Variants of a nanobody against an S1 motif domain-containing protein

The target is an S1 motif domain-containing protein from an unclassified Synechococcus.

Target sequence: MARKNRRKIRGTDGDDELIGTKKKNKLYGYDGDDVIDGGAGGKNKAWGGNGADTFVTRDSKGYLKIMDFEVGRDLIEFCGCASTRIEMRGDNAWILKGSTVKAVVVGVDESDLTMDFANGIIF

Starting nanobody sequence: EVQLVESGGRLVRTGGSLRLSCAASGLTFSMYYMSWFRQAPGKEREVVADISLLGEYTWHADFVKGRFTISRDNAKNTVYLQMNSLKPEDTAVYYCARRKPHDPGEPDHWGQGTQVTVSS

A model of the two together, with the target as the first chain:
């Protein structure tokens, strides 16, 4: 029995704002400069695609697993809180606030990421 | 053409409250950080508050912390500044401004401003 398409959220080839649901979502930005927000719940997977994309973290238990982060082009928005850090686990950069996961950047080394606490962005 | 239009500035007494609005057009609103700045007579323009793309994160200058609250409604393309416990020192022209997240330095567009005057 196939479940409804609530798990997949697709943008267009233009600039899109993608907002997840209370469930685990897969979010696809495609082309364009996209804002991708996994929503209030779940562990979400996100693909920015081409363009300068912004992945939004939330002050909740859910987080984004960013599958195709483009260093030098994409951004992650975070709280700018001093308790935020990046920790390598395998080949992935884990963004943590205290013990809570805020995002996972797949296949990106922490040395390629810069935390700008004043502006609340990681790039 | 991008337009940012502030409204709601007026004369209020010390201890009063006021809500400023900034209506945005000609842009994809949720793609921009929004800020409130103010400029008092004879002083340099200073940042009052910032708000993230979807409103999840805010920052307020120390001189307004606890008294002012920035918020945004992306469905209405509007950013707000709720101003409580107003003091004569808050008298200024208030401006809304936008910044691109990938160029977080200076705002690239400004409103015309709205005058707030706080009397004794």
């Amino acid at each position: 029995m196939a479940r409804k398409n609530r798990r997949k959220i697709r943008g267009t080839d233009g600039d899109d704002e993608l907002i997840g649901t209370k469930k685990k979502n897969k979010l696809y930005g495609y082309d364009g400069d996209d804002v991708i927000d996994g929503g209030a719940g779940g562990k979400n997977k996100a693909w920015g695609g081409n363009g300068a994309d912004t992945f939004v973290t939330r002050d909740s238990k859910g987080y984004l697993k960013i599958m195709d982060f483009e260093v030098g082009r994409d951004l992650i928005e975070f709280c700018g809180c001093a308790s935020t850090r990046i920790e390598m686990r395998g080949d992935n950069a884990w963004i943590l606030k205290g013990s809570t996961v805020k995002a996972v950047v797949v296949g990106v080394d922490e040395s390629d990421l810069t935390m700008d606490f004043a502006n609340g962005i990681i790039f | 053409e991008v337009q940012l239009v502030e409204s709601g500035g007026r004369l209020v007494r010390t201890g009063g409250s006021l809500r400023l609005s900034c209506a945005a057009s000609g842009l994809t609103f949720s793609m921009y950080y929004m800020s409130w700045f103010r400029q008092a007579p004879g002083k340099e323009r200073e940042v009052v508050a910032d708000i993230s793309l979807l409103g999840e994160y805010t920052w307020h200058a120390d001189f307004v912390k606890g008294r002012f609250t920035i918020s945004r409604d992306n469905a209405k393309n509007t950013v707000y500044l709720q101003m409580n416990s107003l003091k004569p020192e808050d008298t200024a022209v208030y401006y809304c401004a936008r910044r691109k997240p990938h160029d977080p330095g200076e705002p690239d567009h400004w409103g015309q401003g709205t005058q707030v005057t706080v009397s004794s």

Every structure and every effect on binding described here comes from computation, and none has been measured.

Take the starting nanobody as the baseline, with each chain numbered sequentially. Its Ser52, in CDR2, rests against the target's Glu77. Is S52D favourable or unfavourable for binding? Strongly unfavourable, by prediction. The model finds no reliable placement for this design, plausibly because it puts one negative charge beside another. Ser52 stays.

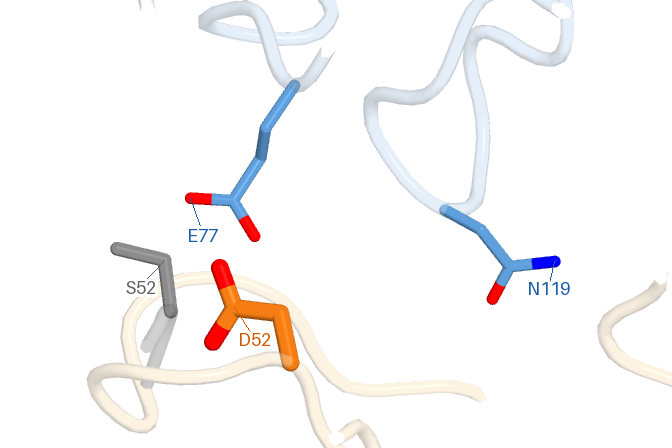
S52D near target Glu77 and Asn119, with the old side chain in gray, the new one in orange and target residues in blue. In every panel, a dashed line is a polar contact in that particular model; the text counts only contacts that most of the models share.

In CDR3, the binder's Pro101 lies against target Leu75. Does binding get better or worse with P101F? Much worse, the prediction says. No dependable complex emerges, so contacts offer no explanation, though the loop may need proline's stiffness or compact size. We keep Pro101.

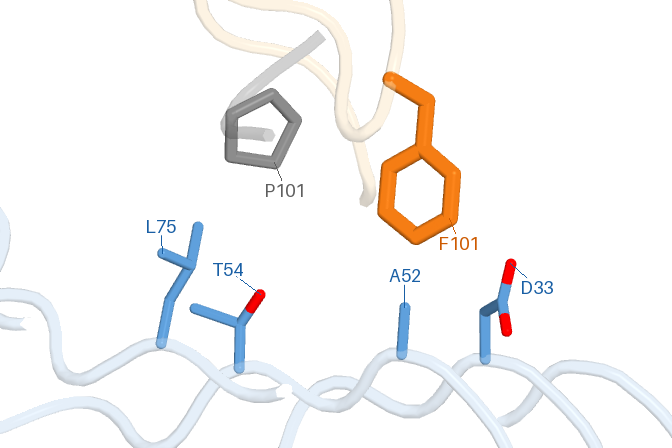
P101F, laid onto the baseline's pose, with target Asp33, Ala52, Thr54 and Leu75.

The binder's Tyr57, in CDR2, hydrogen-bonds to the side chain and backbone of target Thr57 and covers Glu77, Phe78 and Cys79. Does Y57N cost us anything? No, it gains predicted binding. Asn57 sits against target Asn119, while binder Thr28 and Met31 reach target Glu17 and binder Leu53 closes onto Glu77. Binder Leu54, Pro101 and Pro104 give up packing on target Asp37, Leu75 and Asn119, respectively. Removing the ring seems to let the whole nanobody settle differently. This design becomes the baseline.

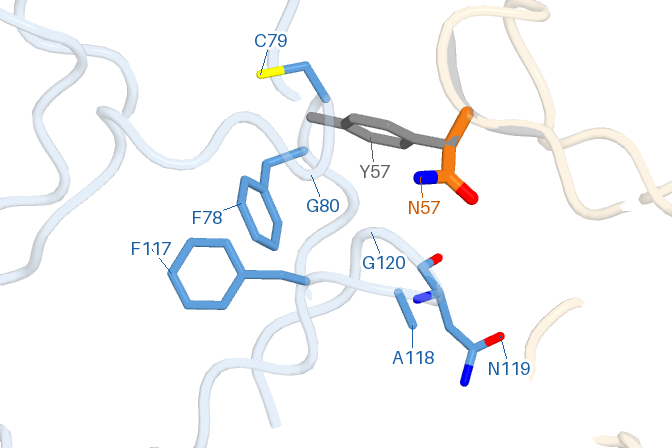
Y57N, with the old binder laid onto the new pose, near target Phe78, Cys79, Asn119 and Gly120.

The binder's Leu54, also in CDR2, now leans on target Val56. Would the nanobody bind better or worse after L54S? Better, as modelled. Ser54 hydrogen-bonds to target Glu77 through both its hydroxyl and its backbone. Binder Ser52 gains packing against Glu77, and Leu53 against target Thr54 and Val56, although binder Lys100 loses a salt bridge to target Asp33. A small hydrogen-bond donor probably suits the carboxylate and lets the loop draw closer. L54S joins Y57N in the baseline.

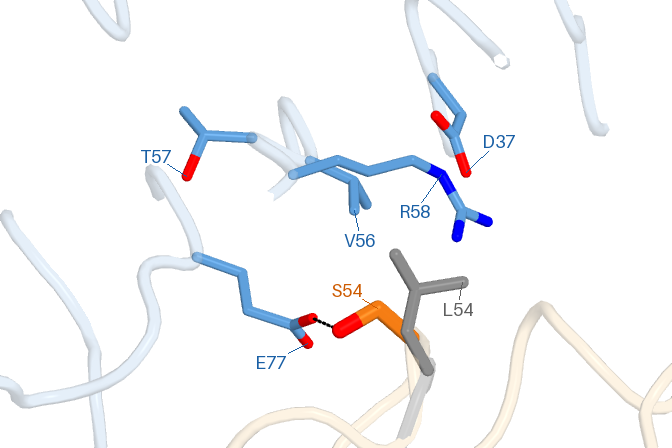
L54S with target Asp37, Val56, Thr57, Arg58 and Glu77.

In CDR3, His102 touches target Ala52, Asp74 and Leu75, and hydrogen-bonds to Thr54 and the backbones of Asp53 and Arg73. Is H102Q a gain or a loss? Seemingly a loss of predicted binding. Glutamine keeps the Thr54 bond, contacts Ala52 and Leu75, and bonds to the Ala52 backbone, but the links to Asp53, Arg73 and Asp74 go. A flexible amide apparently cannot span this site as the ring does. His102 stays.

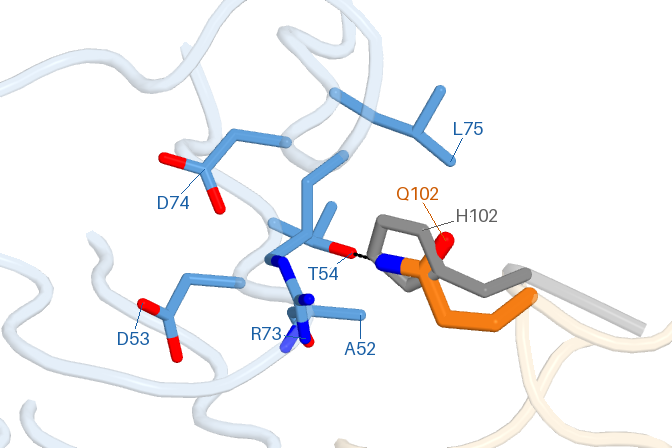
H102Q among target Ala52, Asp53, Thr54, Arg73, Asp74 and Leu75.

In the current baseline, binder Asn57 hydrogen-bonds to the backbone of target Cys79 and touches Gly120. Is N57E a gain-of-affinity mutation? No, predicted affinity falls sharply. The design has no trustworthy bound arrangement. Glutamate is longer, cannot donate a hydrogen bond as the amide can, and brings negative charge toward an acidic target, any of which might matter. Asn57 remains.

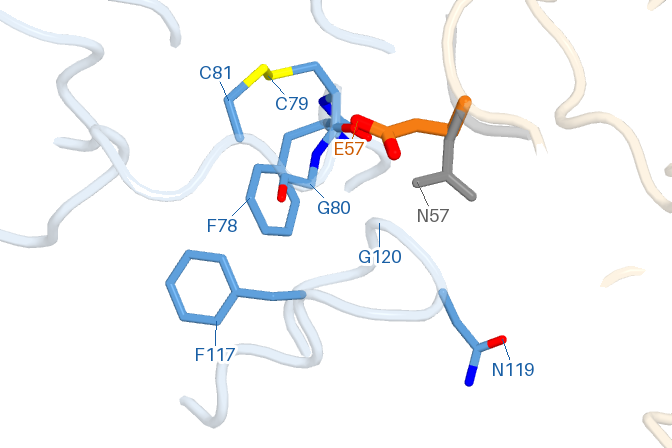
N57E, laid onto the baseline's pose, near target Phe78, Cys79, Gly80, Asn119 and Gly120.

Leu53 of CDR2 nestles among target Val35, Thr54, Val56 and Glu77, with its backbone hydrogen-bonded to Glu77. Is L53R favourable or unfavourable? Very unfavourable, in the prediction. The model cannot dock this design with any certainty. Arginine may look attractive for an acidic target, but this patch is largely nonpolar and probably accommodates a long, charged side chain poorly. We keep Leu53.

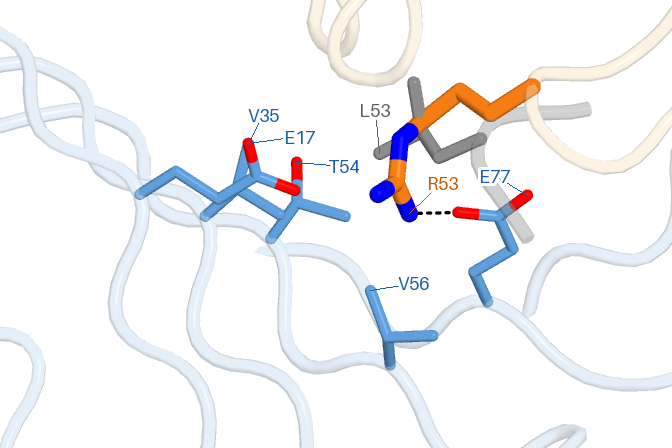
L53R with target Glu17, Val35, Thr54, Val56 and Glu77.

In CDR1, Met31 lies across target Asp15, Asp16, Glu17 and Val35. Does binding get worse or better with M31F? Far worse, according to the model. Phenylalanine touches the same residues, so the contacts do not explain the drop. Perhaps a flexible chain follows this surface better than a rigid ring. Met31 stays.

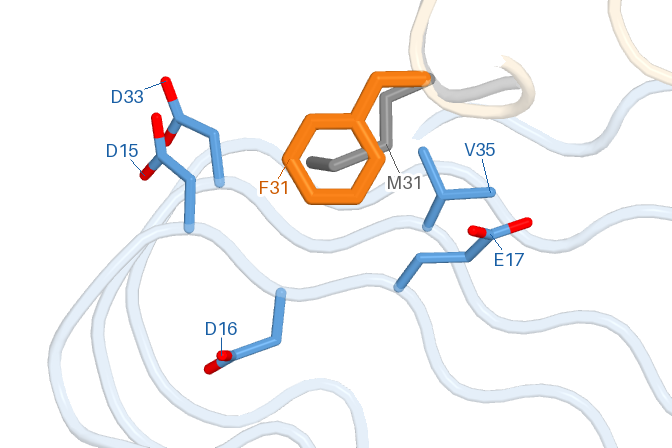
M31F beside target Asp15, Asp16, Glu17, Asp33 and Val35.

Tyr33, also in CDR1, only grazes target Glu77 and Ile121. Does Y33R cost us anything? Yes, a great deal of predicted binding. No convincing complex forms in the model, leaving the cause uncertain. Tyrosine might support the neighbouring binding loops, a role its light contact with the target would not reveal. The baseline is unchanged.

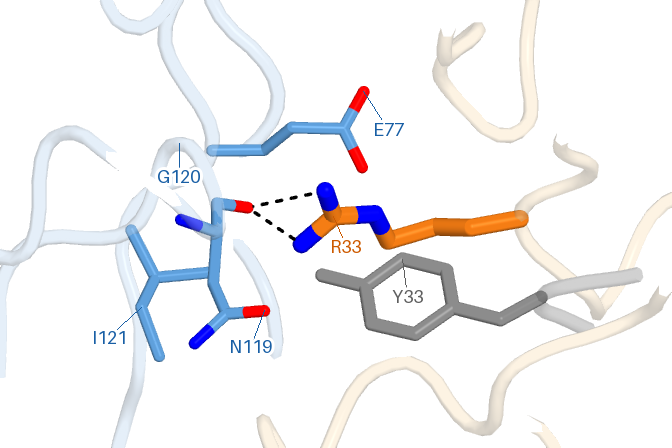
Y33R with target Glu77, Asn119, Gly120 and Ile121.

Return to binder His102, which bonds to target Thr54 and the backbones of Asp53 and Arg73. Would the nanobody bind better or worse after H102Y? Worse, the computation suggests. Tyrosine hydrogen-bonds to target Asp33 and lies against it and Ala52, while binder Pro101 gains contact with target Thr54. These additions seem not to repay the loss of histidine's backbone bonds, which glutamine also gives up. We retain His102.

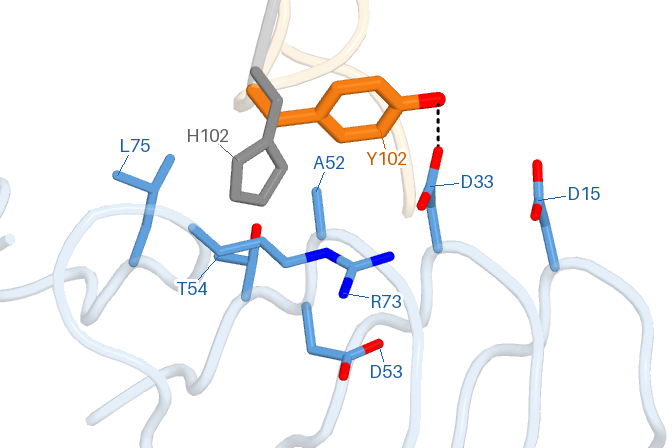
H102Y with target Asp33, Ala52, Asp53, Thr54, Arg73 and Leu75.

Glu56 of CDR2 runs alongside target Arg58 and Asp59 and hydrogen-bonds to the Asp59 backbone. Is E56Y a gain or a loss, in your view? A large predicted loss. Tyrosine preserves those contacts and adds target Cys79, and binder Asn57 gains a bond to the backbone of target Phe78, but binder Leu53 leaves target Val56. Losing that packing, along with the negative charge near Arg58, may outweigh the additions. Glu56 stays.

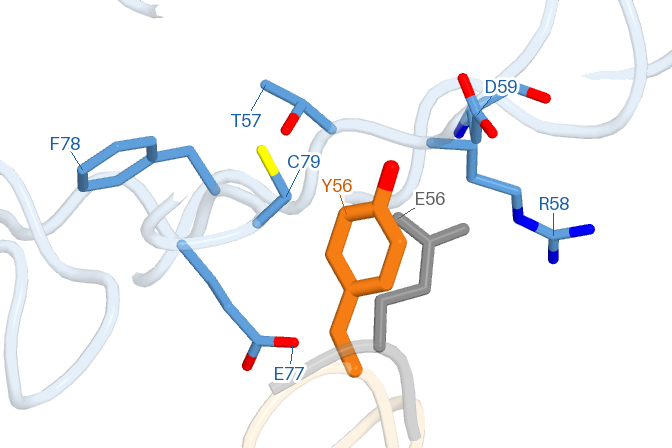
E56Y near target Arg58, Asp59, Phe78 and Cys79.

Binder Asn57 still holds the backbone of target Cys79 and touches Gly120. With binder Ser54 now present, is N57Y a gain-of-affinity mutation? No, it greatly reduces computed affinity. Tyrosine recovers its bonds to target Thr57 and its packing over Glu77, Phe78 and Cys79. However, binder Thr28 leaves target Glu17, binder Leu53 leaves target Val56, and Ser54 loses its backbone bond to Glu77. Binder Glu56 also comes close to the like-charged target Asp59. The ring appears to make its own contacts at the expense of its neighbours. We keep Asn57.

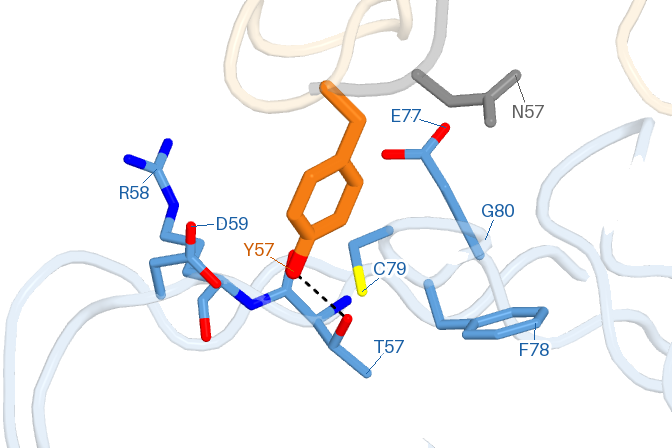
N57Y with target Thr57, Asp59, Glu77, Phe78 and Cys79.

Consider binder Glu56 again, beside target Arg58 and bonded to the Asp59 backbone. Is E56I favourable or unfavourable? Unfavourable, as predicted here. Isoleucine touches target Arg58, Glu77, Phe78 and Cys79, but the Asp59 bond disappears and binder Leu53 again parts from target Val56. Both replacements remove the charge and disturb Leu53, which suggests a shared cause, though the contacts do not show why tyrosine fares worse. Glu56 remains.

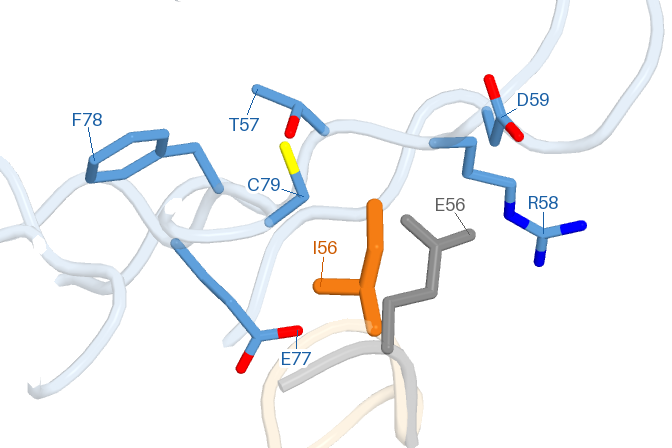
E56I with target Arg58, Asp59, Glu77, Phe78 and Cys79.

Binder Ser54 grips target Glu77 through side chain and backbone. Does S54M cost anything in binding? Yes, the modelled cost is heavy. Methionine keeps the backbone bond and, like leucine before it, rests on target Val56. The salt bridge from binder Lys100 to target Asp33 returns, but the hydroxyl bond is gone, binder Ser52 loses its packing on Glu77, and Leu53 lifts from target Thr54 and Val56. Bulk here probably props CDR2 away from the surface. Ser54 stays.

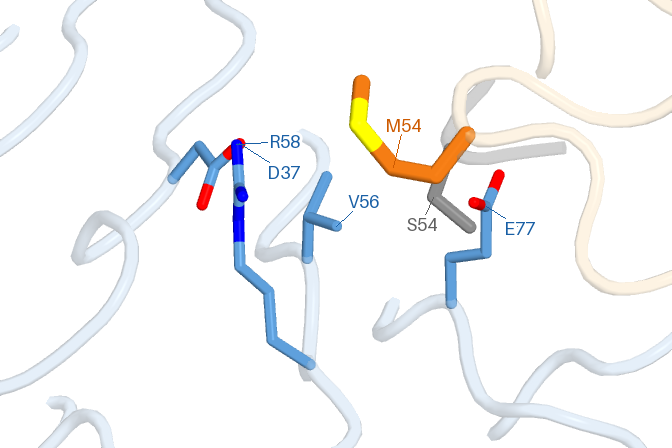
S54M beside target Asp37, Val56, Arg58 and Glu77.

The binder's Pro101 now just brushes target Thr54 and Leu75. Would the nanobody bind better or worse after P101L? Much worse, by prediction. As with phenylalanine, the model settles on no credible complex. A reasonable inference is that proline shapes CDR3 so that neighbouring His102 can reach its site, or that larger side chains simply do not fit. We keep Pro101.

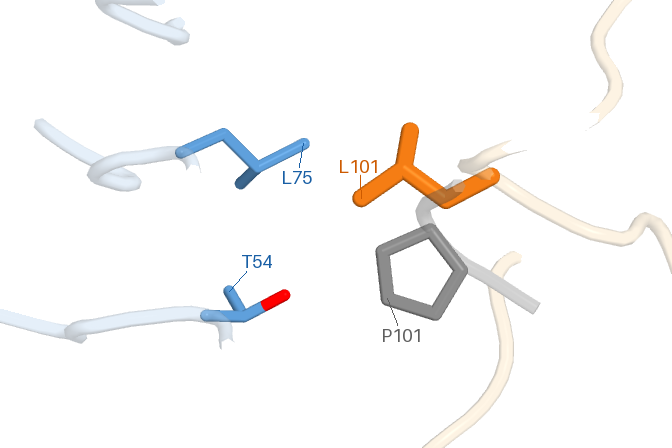
P101L with target Thr54 and Leu75.

Suppose binder Ser54, whose hydroxyl bonds to target Glu77, becomes another polar residue. Is S54N a gain or a loss? The model points to a loss. Asparagine keeps the backbone bond to Glu77, but its side chain bonds to the backbone of target Thr57 and touches Val56. Binder Leu53 loses its packing on target Thr54 and Val56. Leucine, methionine and asparagine all contact Val56 from this position, and each may crowd Leu53 off it. Ser54 remains.

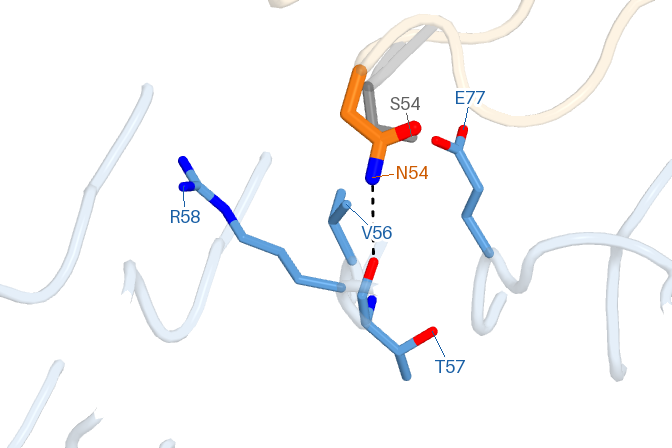
S54N with target Val56, Thr57, Arg58 and Glu77.

In CDR1, Ser30 hydrogen-bonds to target Glu17. Is S30G a gain-of-affinity mutation? Yes, predicted affinity improves. Glycine gives up that bond and only skims target Glu17 and Val35, so the contacts do not account for the gain. Its backbone freedom might let CDR1 sit more comfortably. S30G enters the baseline.

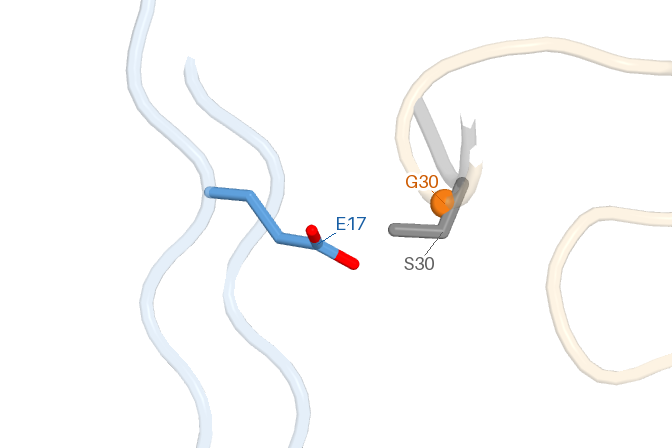
S30G beside target Glu17.

The best design overall is therefore S30G/L54S/Y57N. It is predicted to bind far better than the starting nanobody, and its interface is modelled with confidence.

Final sequence: EVQLVESGGRLVRTGGSLRLSCAASGLTFGMYYMSWFRQAPGKEREVVADISLSGENTWHADFVKGRFTISRDNAKNTVYLQMNSLKPEDTAVYYCARRKPHDPGEPDHWGQGTQVTVSS

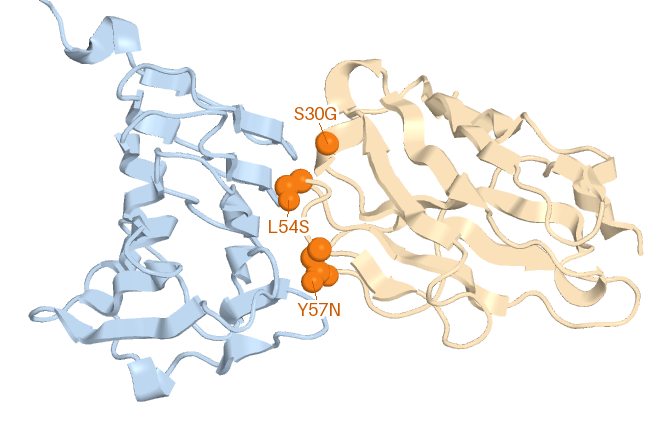
The whole final complex, with the target in pale blue, the binder in pale orange and the side chains that differ from the start as orange spheres.

What, then, does this target want from a binder? The predictions favour a CDR2 that fits closely around target Glu77. That means serines at binder positions 52 and 54 to donate hydrogen bonds, with a leucine between them lying on target Val35, Thr54 and Val56. They also favour binder Glu56 beside target Arg58 and the Asp59 backbone, and a compact, neutral Asn57 at the backbone of target Cys79.

In the other loops, the predictions prefer glycine at binder position 30, a flexible Met31 across target Asp15 to Glu17 and Val35, and His102 bonding to target Thr54 and the backbones of Ala52, Asp53 and Arg73. Binder Tyr33 and Pro101 seem worth keeping despite their light contacts.

The changes to avoid, on these predictions, are negative charge at binder positions 52 and 57, arginine at 33 and 53, hydrophobic replacements at 56, and larger side chains at 31, 54, 57, 101 and 102. A side chain that adds contacts of its own can still lower predicted binding, especially when it loosens the fit of Leu53 and its neighbours.